Q: The target is a HalOD1 output domain-containing protein from Halomicrobium: MSFNHGIYVLDGDDGDEWVTPRPVDEVVVDAVAASTDLERGDLDAIDAYADLDEVAAVVADGDRESVTFPVEGHEVTLTREGDVSVA

The starting binder is this nanobody, numbered sequentially rather than by an antibody scheme: QVQLVESGGGLVQAGGSLRLSCAASGSTFPIWAMGWYRQAPGKQRDFLAVIIRNGYAKYADSVKGRFTISRDNAKNTAYLQMNSLKVEDTAVYYCAAILNDPDLPIYWGQGTQVTVSS

Predicted starting complex, target first:
């Protein structure tokens, strides 16, 4: 899979639909694009910005509560719950 | 091929409790997400709860505070503890599983009947 590092988060509403797994790359890109003037074409894959082992320790293994890494001048925090905040 | 087997359903009086189990077989790795749906006669399946391998869980608003989902990764088994049961909780309860690939289908169990009498 060309954009898939095998690391997923839950994404979905509390509605009557099953929660869909989303690649962590997509979740981070969407959060940065939603919170900044950056567009999807301005961003690289998450492994350019973060250590994938640390990302997996948060969202896949649950060993850590969060991980923070820089994305094109913004501080991005990803939590065990799959929430992304951009500063 | 993954197979899911639910157990623990049955008849219970309102206000009572049941614990459902869902055992997954046919996978050499822990299932990424396991969850529970229910379907009452003539209705669509309703989402209840999901838990991922890292232990994070989400619940439908209708069952928050009454139902608790948990899992045992070593056994590839999910559990649904249902407390303060109401007659409207009567349904067939289905286990569901998602592997760590969004292009794969959702796997469903056969269902187990839960009947809550007043």
């Amino acid at each position: 899979m060309s954009f898939n590092h095998g690391i997923y988060v839950l994404d979905g509403d509390d509605g009557d639909e099953w929660v869909t797994p989303r690649p962590v790359d997509e979740v981070v890109v969407d959060a940065v694009a939603a919170s900044t003037d950056l567009e999807r074409g301005d961003l690289d894959a998450i492994d350019a910005y973060a250590d994938l082992d640390e990302v997996a320790a948060v969202v896949a293994d649950g060993d850590r509560e969060s991980v923070t890494f820089p994305v094109e001048g913004h501080e991005v925090t990803l939590t065990r719950e799959g929430d992304v905040s951009v500063a | 091929q993954v197979q899911l087997v639910e157990s623990g359903g049955g008849l219970v009086q309102a206000g009572g409790s049941l614990r459902l189990s869902c055992a997954a077989s046919g996978s050499t790795f822990p299932i990424w997400a396991m969850g529970w749906y229910r379907q009452a006669p003539g209705k669509q399946r309703d989402f209840l709860a999901v838990i991922i391998r890292n232990g994070y869980a989400k619940y439908a608003d209708s069952v928050k505070g009454r139902f608790t989902i948990s899992r045992d990764n070593a056994k590839n088994t999910a559990y649904l503890q249902m407390n303060s049961l109401k007659v409207e909780d009567t349904a067939v309860y289905y286990c569901a599983a998602i592997l760590n690939d969004p292009d794969l289908p959702i796997y469903w169990g056969q269902g187990t009947q839960v009947t809550v009498s007043s």

A: All structures and mutation effects here come from computational predictions, not measurements.

Q: What does changing the binder's Asn100 to Leu do?

A: Predicted affinity stays about the same. In CDR3, Asn100 hydrogen bonds to the backbone of target Gly6 and rests against target Tyr8. Leucine keeps only the Tyr8 contact, so that bond seems dispensable here. The starting design remains the baseline.

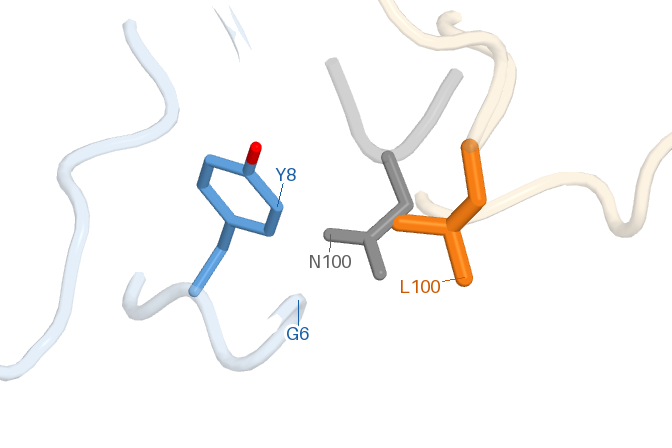
Asn100 to Leu, with the old side chain gray, the new one orange and target Gly6 and Tyr8 blue. In every panel, a dashed line is a polar contact in that particular model; the text goes by what most predictions agree on, which may be fewer bonds.

Q: And Asn100 to Asp?

A: Computed binding is again essentially unchanged, although aspartate only grazes target Gly6 and Tyr8. The baseline keeps asparagine.

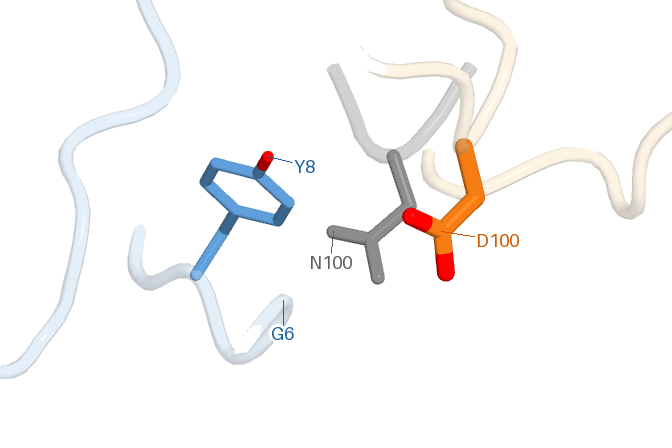
Asn100 to Asp, beside target Gly6 and Tyr8.

Q: What about Trp32 to Leu, in CDR1?

A: The mutant roughly matches the baseline in silico and is not kept. Tryptophan spans target Tyr8, Val9, Leu10 and Pro21, all on strands. Leucine reaches only Tyr8 and Pro21, which apparently suffices in this design.

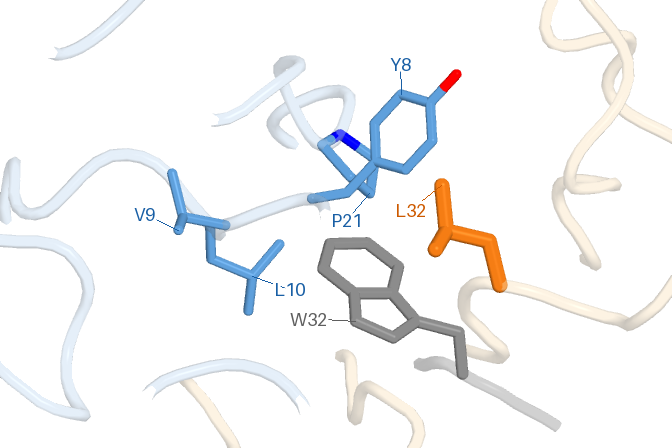
Trp32 to Leu, with target Tyr8, Val9, Leu10 and Pro21.

Q: How do Gly35 to Met, Lys58 to Arg and Ile106 to Gln fare together?

A: Predicted affinity increases greatly, and this mutant becomes the baseline. In CDR1, Met35 reaches target Val19, where glycine had no stable contact. In CDR2, Lys58 touched target Leu10 and bonded to the Gly12 backbone. Arginine, richer in hydrogen bond donors, binds along the target backbone from Leu10 to Asp13. In CDR3, Gln106 gives up isoleucine's contact with target Trp18. The added packing and bonding plausibly help, but this mutant cannot separate their contributions.

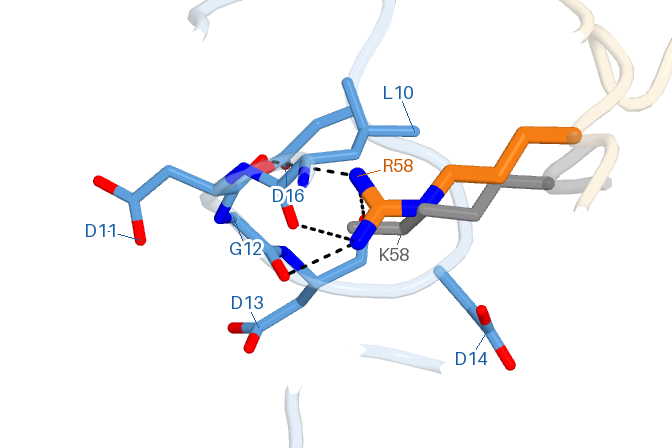
Lys58 to Arg, alongside target Leu10 through Asp14 and Asp16.

Q: From there, what happens with Trp32 to Phe, Arg58 to Lys and Asn100 to Pro?

A: Computed binding goes down sharply, and the binder cannot be placed reliably. The mutations shrink the ring covering the target's strands, remove the arginine bonded to its Leu10 to Asp13 stretch, and replace its Gly6 partner with rigid proline. Any of these could contribute.

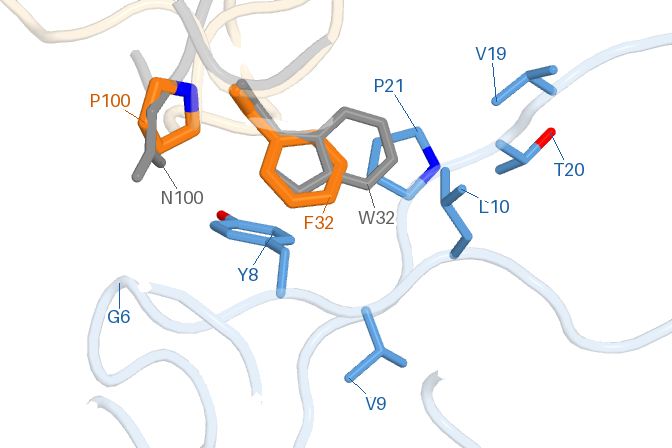
Trp32 to Phe and Asn100 to Pro, with target residues including Gly6, Tyr8, Leu10 and Pro21.

Q: What about Arg53 to Gly, in CDR2?

A: It underperforms in silico by a wide margin. Arginine forms a salt bridge with target Asp61, whereas glycine hardly reaches Ala60 or Asp61. The binder shifts, and its Trp32 and Val50 lose target Val19. Having no side chain here may leave the loop too flexible or poorly anchored.

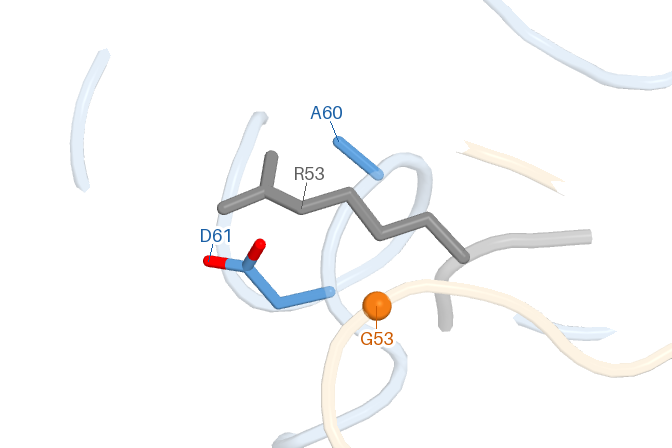
Arg53 to Gly, near target Ala60 and Asp61.

Q: What does Asn100 to Asp do on the current baseline?

A: This time predicted affinity decreases. Aspartate loses target Gly6 and Tyr8, and its side chain cannot donate a hydrogen bond as asparagine's does. The same mutation was neutral in the starting design, so these contacts seem to matter differently depending on the rest of the interface.

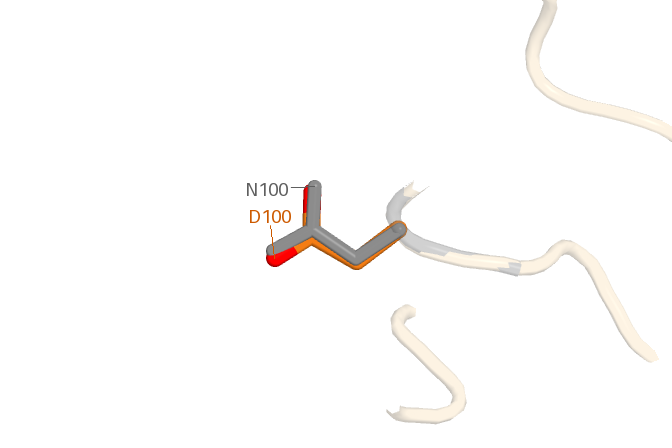
Asn100 to Asp, with the old binder laid onto the new pose and no target residue close enough to draw.

Q: And Ile98 to Val, in CDR3?

A: Computed binding goes down. Isoleucine lies against target Val19, while the shorter valine meets Tyr8 and Pro21 instead. Binder Trp32, Met35 and Val50 also lose that target valine, suggesting that a small trim unsettles a whole hydrophobic cluster.

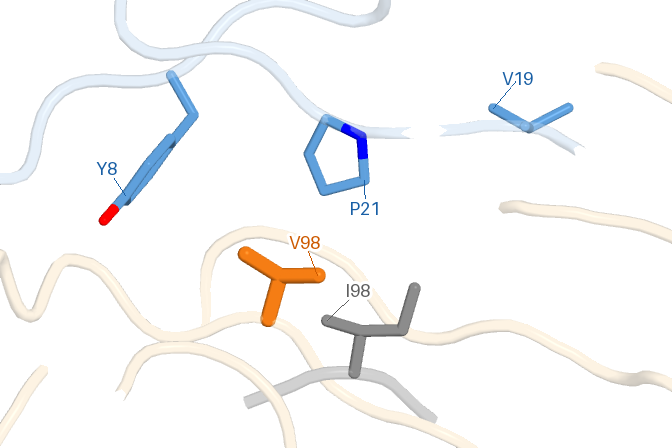
Ile98 to Val, with target Tyr8, Val19 and Pro21.

Q: What comes of Trp32 to Pro, Ala33 to Val and Pro102 to Ala?

A: The mutant underperforms in silico, and its pose shifts. Pro32 touches only target Gly6 and Tyr8, giving up most of tryptophan's coverage. Positions 33 and 102 previously made little contact; now Val33 meets target Tyr8 and Pro21, and the Ala102 backbone bonds to that tyrosine. These gains apparently do not offset the losses, which include binder Met35's hold on target Val19.

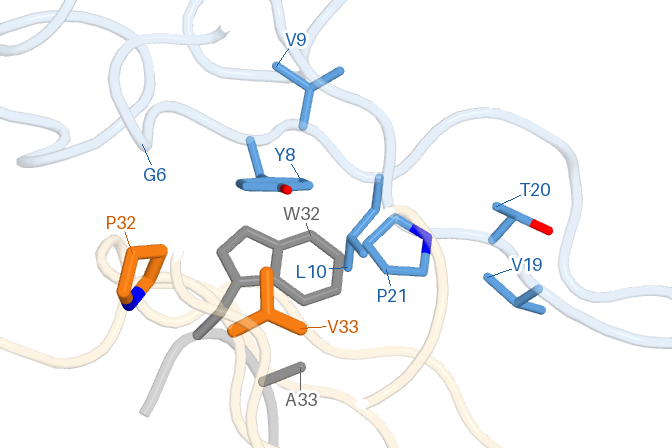
Trp32 to Pro and Ala33 to Val, with target residues including Gly6, Tyr8, Val19 and Pro21.

Q: How does Ile98 to Met compare?

A: Predicted affinity is about level, so isoleucine stays. Methionine, hydrophobic and flexible, preserves the contact with target Val19 and adds Pro21, though binder Trp32 slips off that valine.

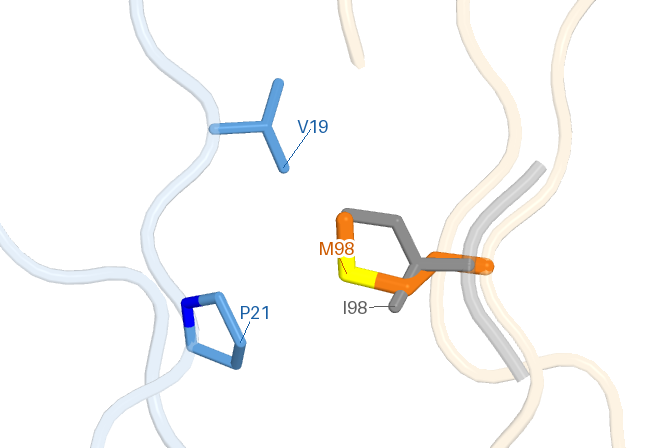
Ile98 to Met, beside target Val19 and Pro21.

Q: And Ile98 to Trp?

A: Predicted affinity decreases steeply. The bulky ring sits on target Thr20 and Pro21 instead of Val19, and binder Asn100 loses target Gly6 and Tyr8. Taken with valine and methionine, this suggests the position suits a medium-sized side chain that leaves the cluster around target Val19 largely intact.

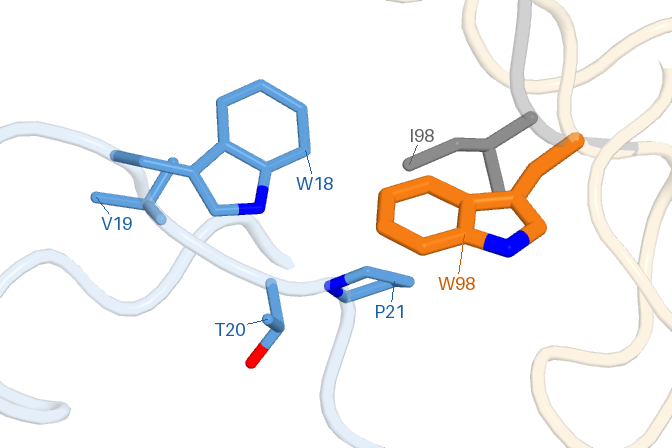
Ile98 to Trp, with target Trp18 through Pro21.

Q: What about combining Asn54 to Gly, Arg58 to Lys and Asn100 to Asp?

A: Computed binding goes far down, and the binder repositions. In CDR2, Asn54 hydrogen bonds to the target backbone at Val58, Val59, Ala60 and Arg80, a network that vanishes with glycine. Lys58 bonds to the backbone of target Glu81 instead of Leu10 through Asp13, and Asp100 only brushes target Gly6. With several polar anchors disturbed, none can take the blame alone.

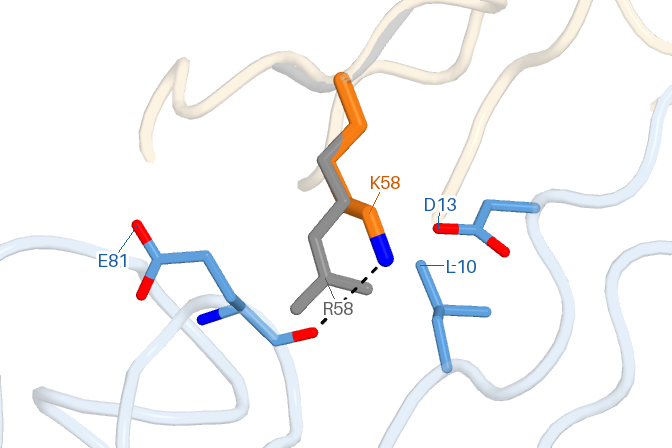
Arg58 to Lys, with the old binder laid onto the new pose near target Leu10, Asp13 and Glu81.

Q: What do Ile52 to Gly, Tyr56 to Gly and Ile98 to Leu do?

A: They underperform severely in silico, leaving no trustworthy pose. In the baseline, Tyr56 lies against target Leu10 and Glu81, Ile52 skims that leucine, and Ile98 meets target Val19. The glycines may strip away packing and loosen CDR2, though the change at 98 could also matter.

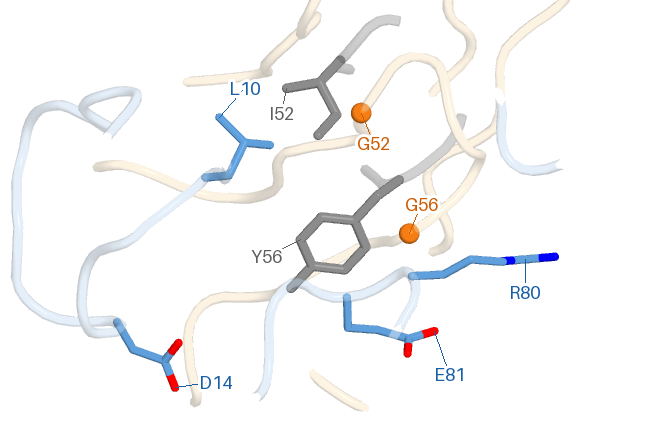
Tyr56 to Gly and Ile52 to Gly, with target Leu10, Asp14, Arg80 and Glu81.

Q: What about Arg53 to Ser?

A: Computed binding goes up, and Ser53 joins the baseline. The salt bridge with target Asp61 gives way to a hydrogen bond with the backbone of target Ala60, near a helix end. Positive charge is evidently unnecessary here, and a small polar side chain may supply an anchor that glycine lacks.

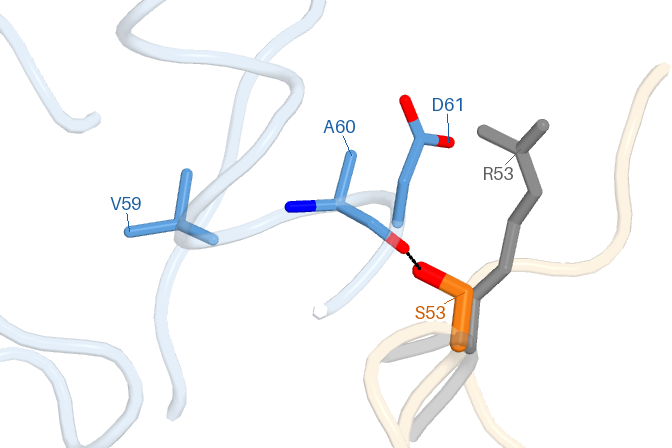
Arg53 to Ser, beside target Val59, Ala60 and Asp61.

Q: And Ile52 to Phe, next door?

A: Predicted affinity decreases drastically, and no dependable pose emerges. In this baseline isoleucine sits against target Leu10. A rigid aromatic ring may not fit there, but there are no new contacts to confirm that.

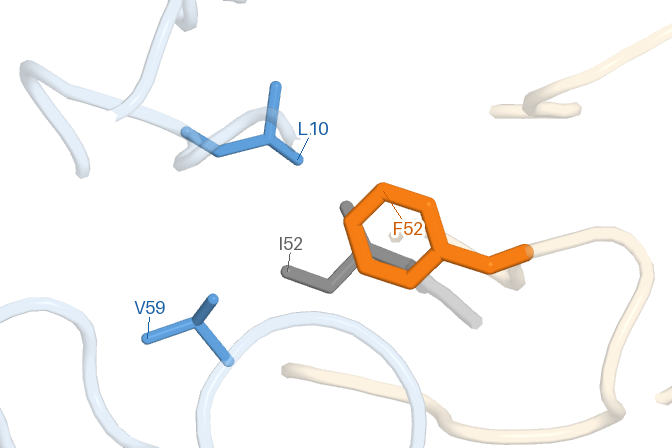
Ile52 to Phe, with target Leu10 and Val59.

Q: What happens on changing Met35 to Gly, the original residue?

A: Computed binding goes down heavily. The contact with target Val19 disappears and glycine merely grazes Trp18, while binder framework residues Tyr37 and Phe47 settle against that tryptophan. This reversal isolates Met35 as important, probably because it fills space beside target Val19.

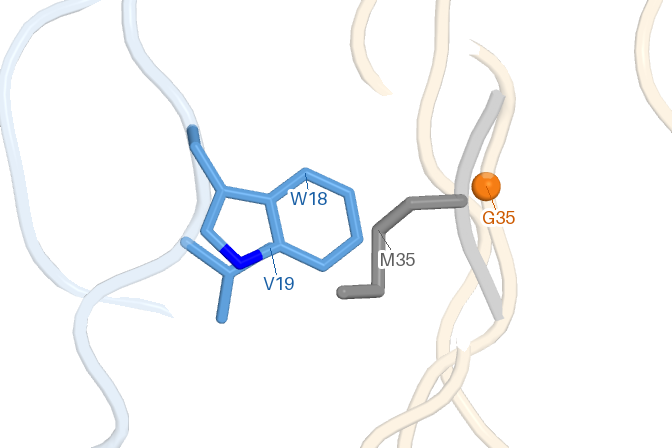
Met35 to Gly, near target Trp18 and Val19.

Q: How about Tyr56 to Phe, Asn100 to Asp and Leu104 to Asp?

A: The mutant greatly underperforms the baseline in silico. Phe56 keeps target Glu81 but loses Leu10, and Asp100 scarcely reaches target Gly6 and Tyr8. In CDR3, Asp104 abandons leucine's contacts with target Tyr8 and Pro21. Negative charges probably suit that hydrophobic patch on an acidic target poorly, though the individual effects are unresolved.

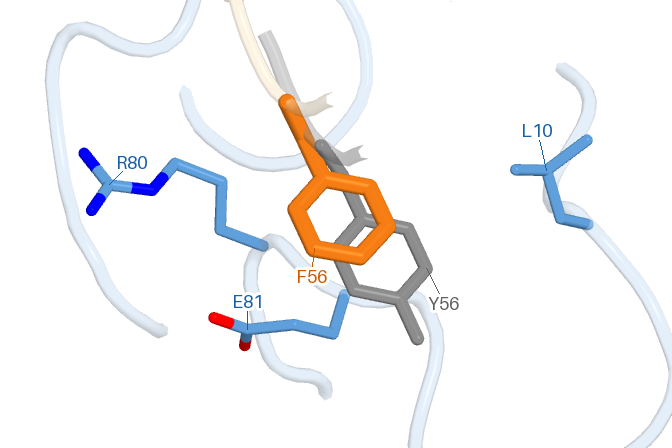
Tyr56 to Phe, with target Leu10, Arg80 and Glu81.

Q: And Val50 to Asp, Ser53 to Gly and Leu104 to Ile?

A: Predicted affinity decreases sharply, with no reliable placement of the binder. Possible causes include a charge where CDR2's Val50 met target Val19, loss of serine's bond to target Ala60, and a differently branched side chain against target Tyr8 and Pro21.

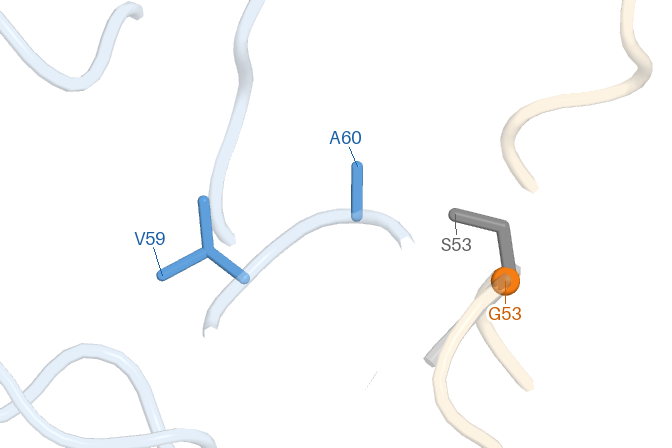
Ser53 to Gly, with the mutant laid onto the baseline's pose beside target Val59 and Ala60.

Q: What does Tyr56 to Arg do?

A: It outperforms the baseline in silico and is kept. Arginine retains tyrosine's contacts with target Leu10 and Glu81, adding a salt bridge to Glu81 and hydrogen bonds to the target backbone at Leu10, Gly12 and Glu81. Binder Arg58 also gains bonds to the backbone of target Asp16 and Trp18. A long, positively charged donor seems well matched to these acidic loops.

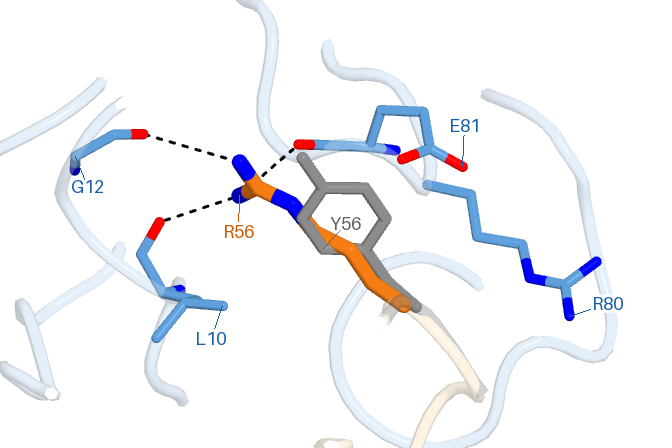
Tyr56 to Arg, with target Leu10, Gly12, Arg80 and Glu81.

Q: Which design is best overall?

A: The one carrying Gly35 to Met, Arg53 to Ser, Tyr56 to Arg, Lys58 to Arg and Ile106 to Gln. Its interface is confidently modelled, and its predicted affinity is far above the starting design's: QVQLVESGGGLVQAGGSLRLSCAASGSTFPIWAMMWYRQAPGKQRDFLAVIISNGRARYADSVKGRFTISRDNAKNTAYLQMNSLKVEDTAVYYCAAILNDPDLPQYWGQGTQVTVSS

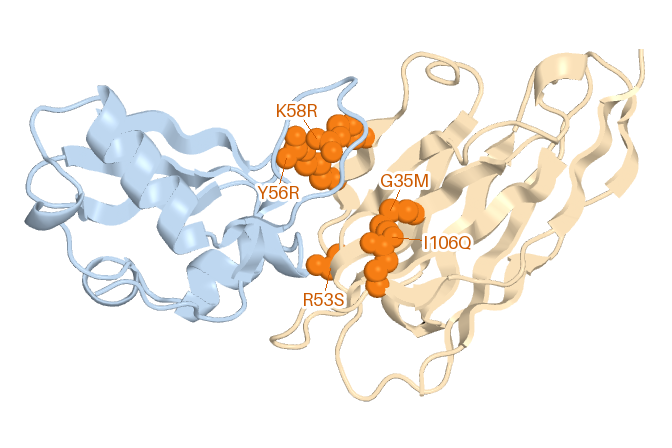
The final complex, with the target pale blue, the binder pale orange and side chains that differ from the start as orange spheres.

Q: So what does this target want from a binder?

A: The predictions favor hydrophobic cover over target Tyr8, Leu10, Val19 and Pro21. Binder Trp32, Met35, Phe47, Val50, Ile52 and Leu104 provide it, with the clearest evidence for Met35. Binder position 98 does best with isoleucine or methionine, although Ile98 is not among the final design's direct contacts.

Around that patch, they favor hydrogen bonds to the target's backbone: from small polar Ser53 and Asn54 at the helix end, from Asn100 at target Gly6, and from long, cationic Arg56 and Arg58 along the acidic loops. Single mutations support Ser53, Arg56 and, depending on context, Asn100, whereas Asn54 and Arg58 change only in combinations.

They disfavor glycine at binder positions 35 and 53, phenylalanine at 52, valine or tryptophan at 98, and aspartate at 100 in the improved interface. Less certainly, they argue against acidic residues at 50 and 104, which face the hydrophobic patch.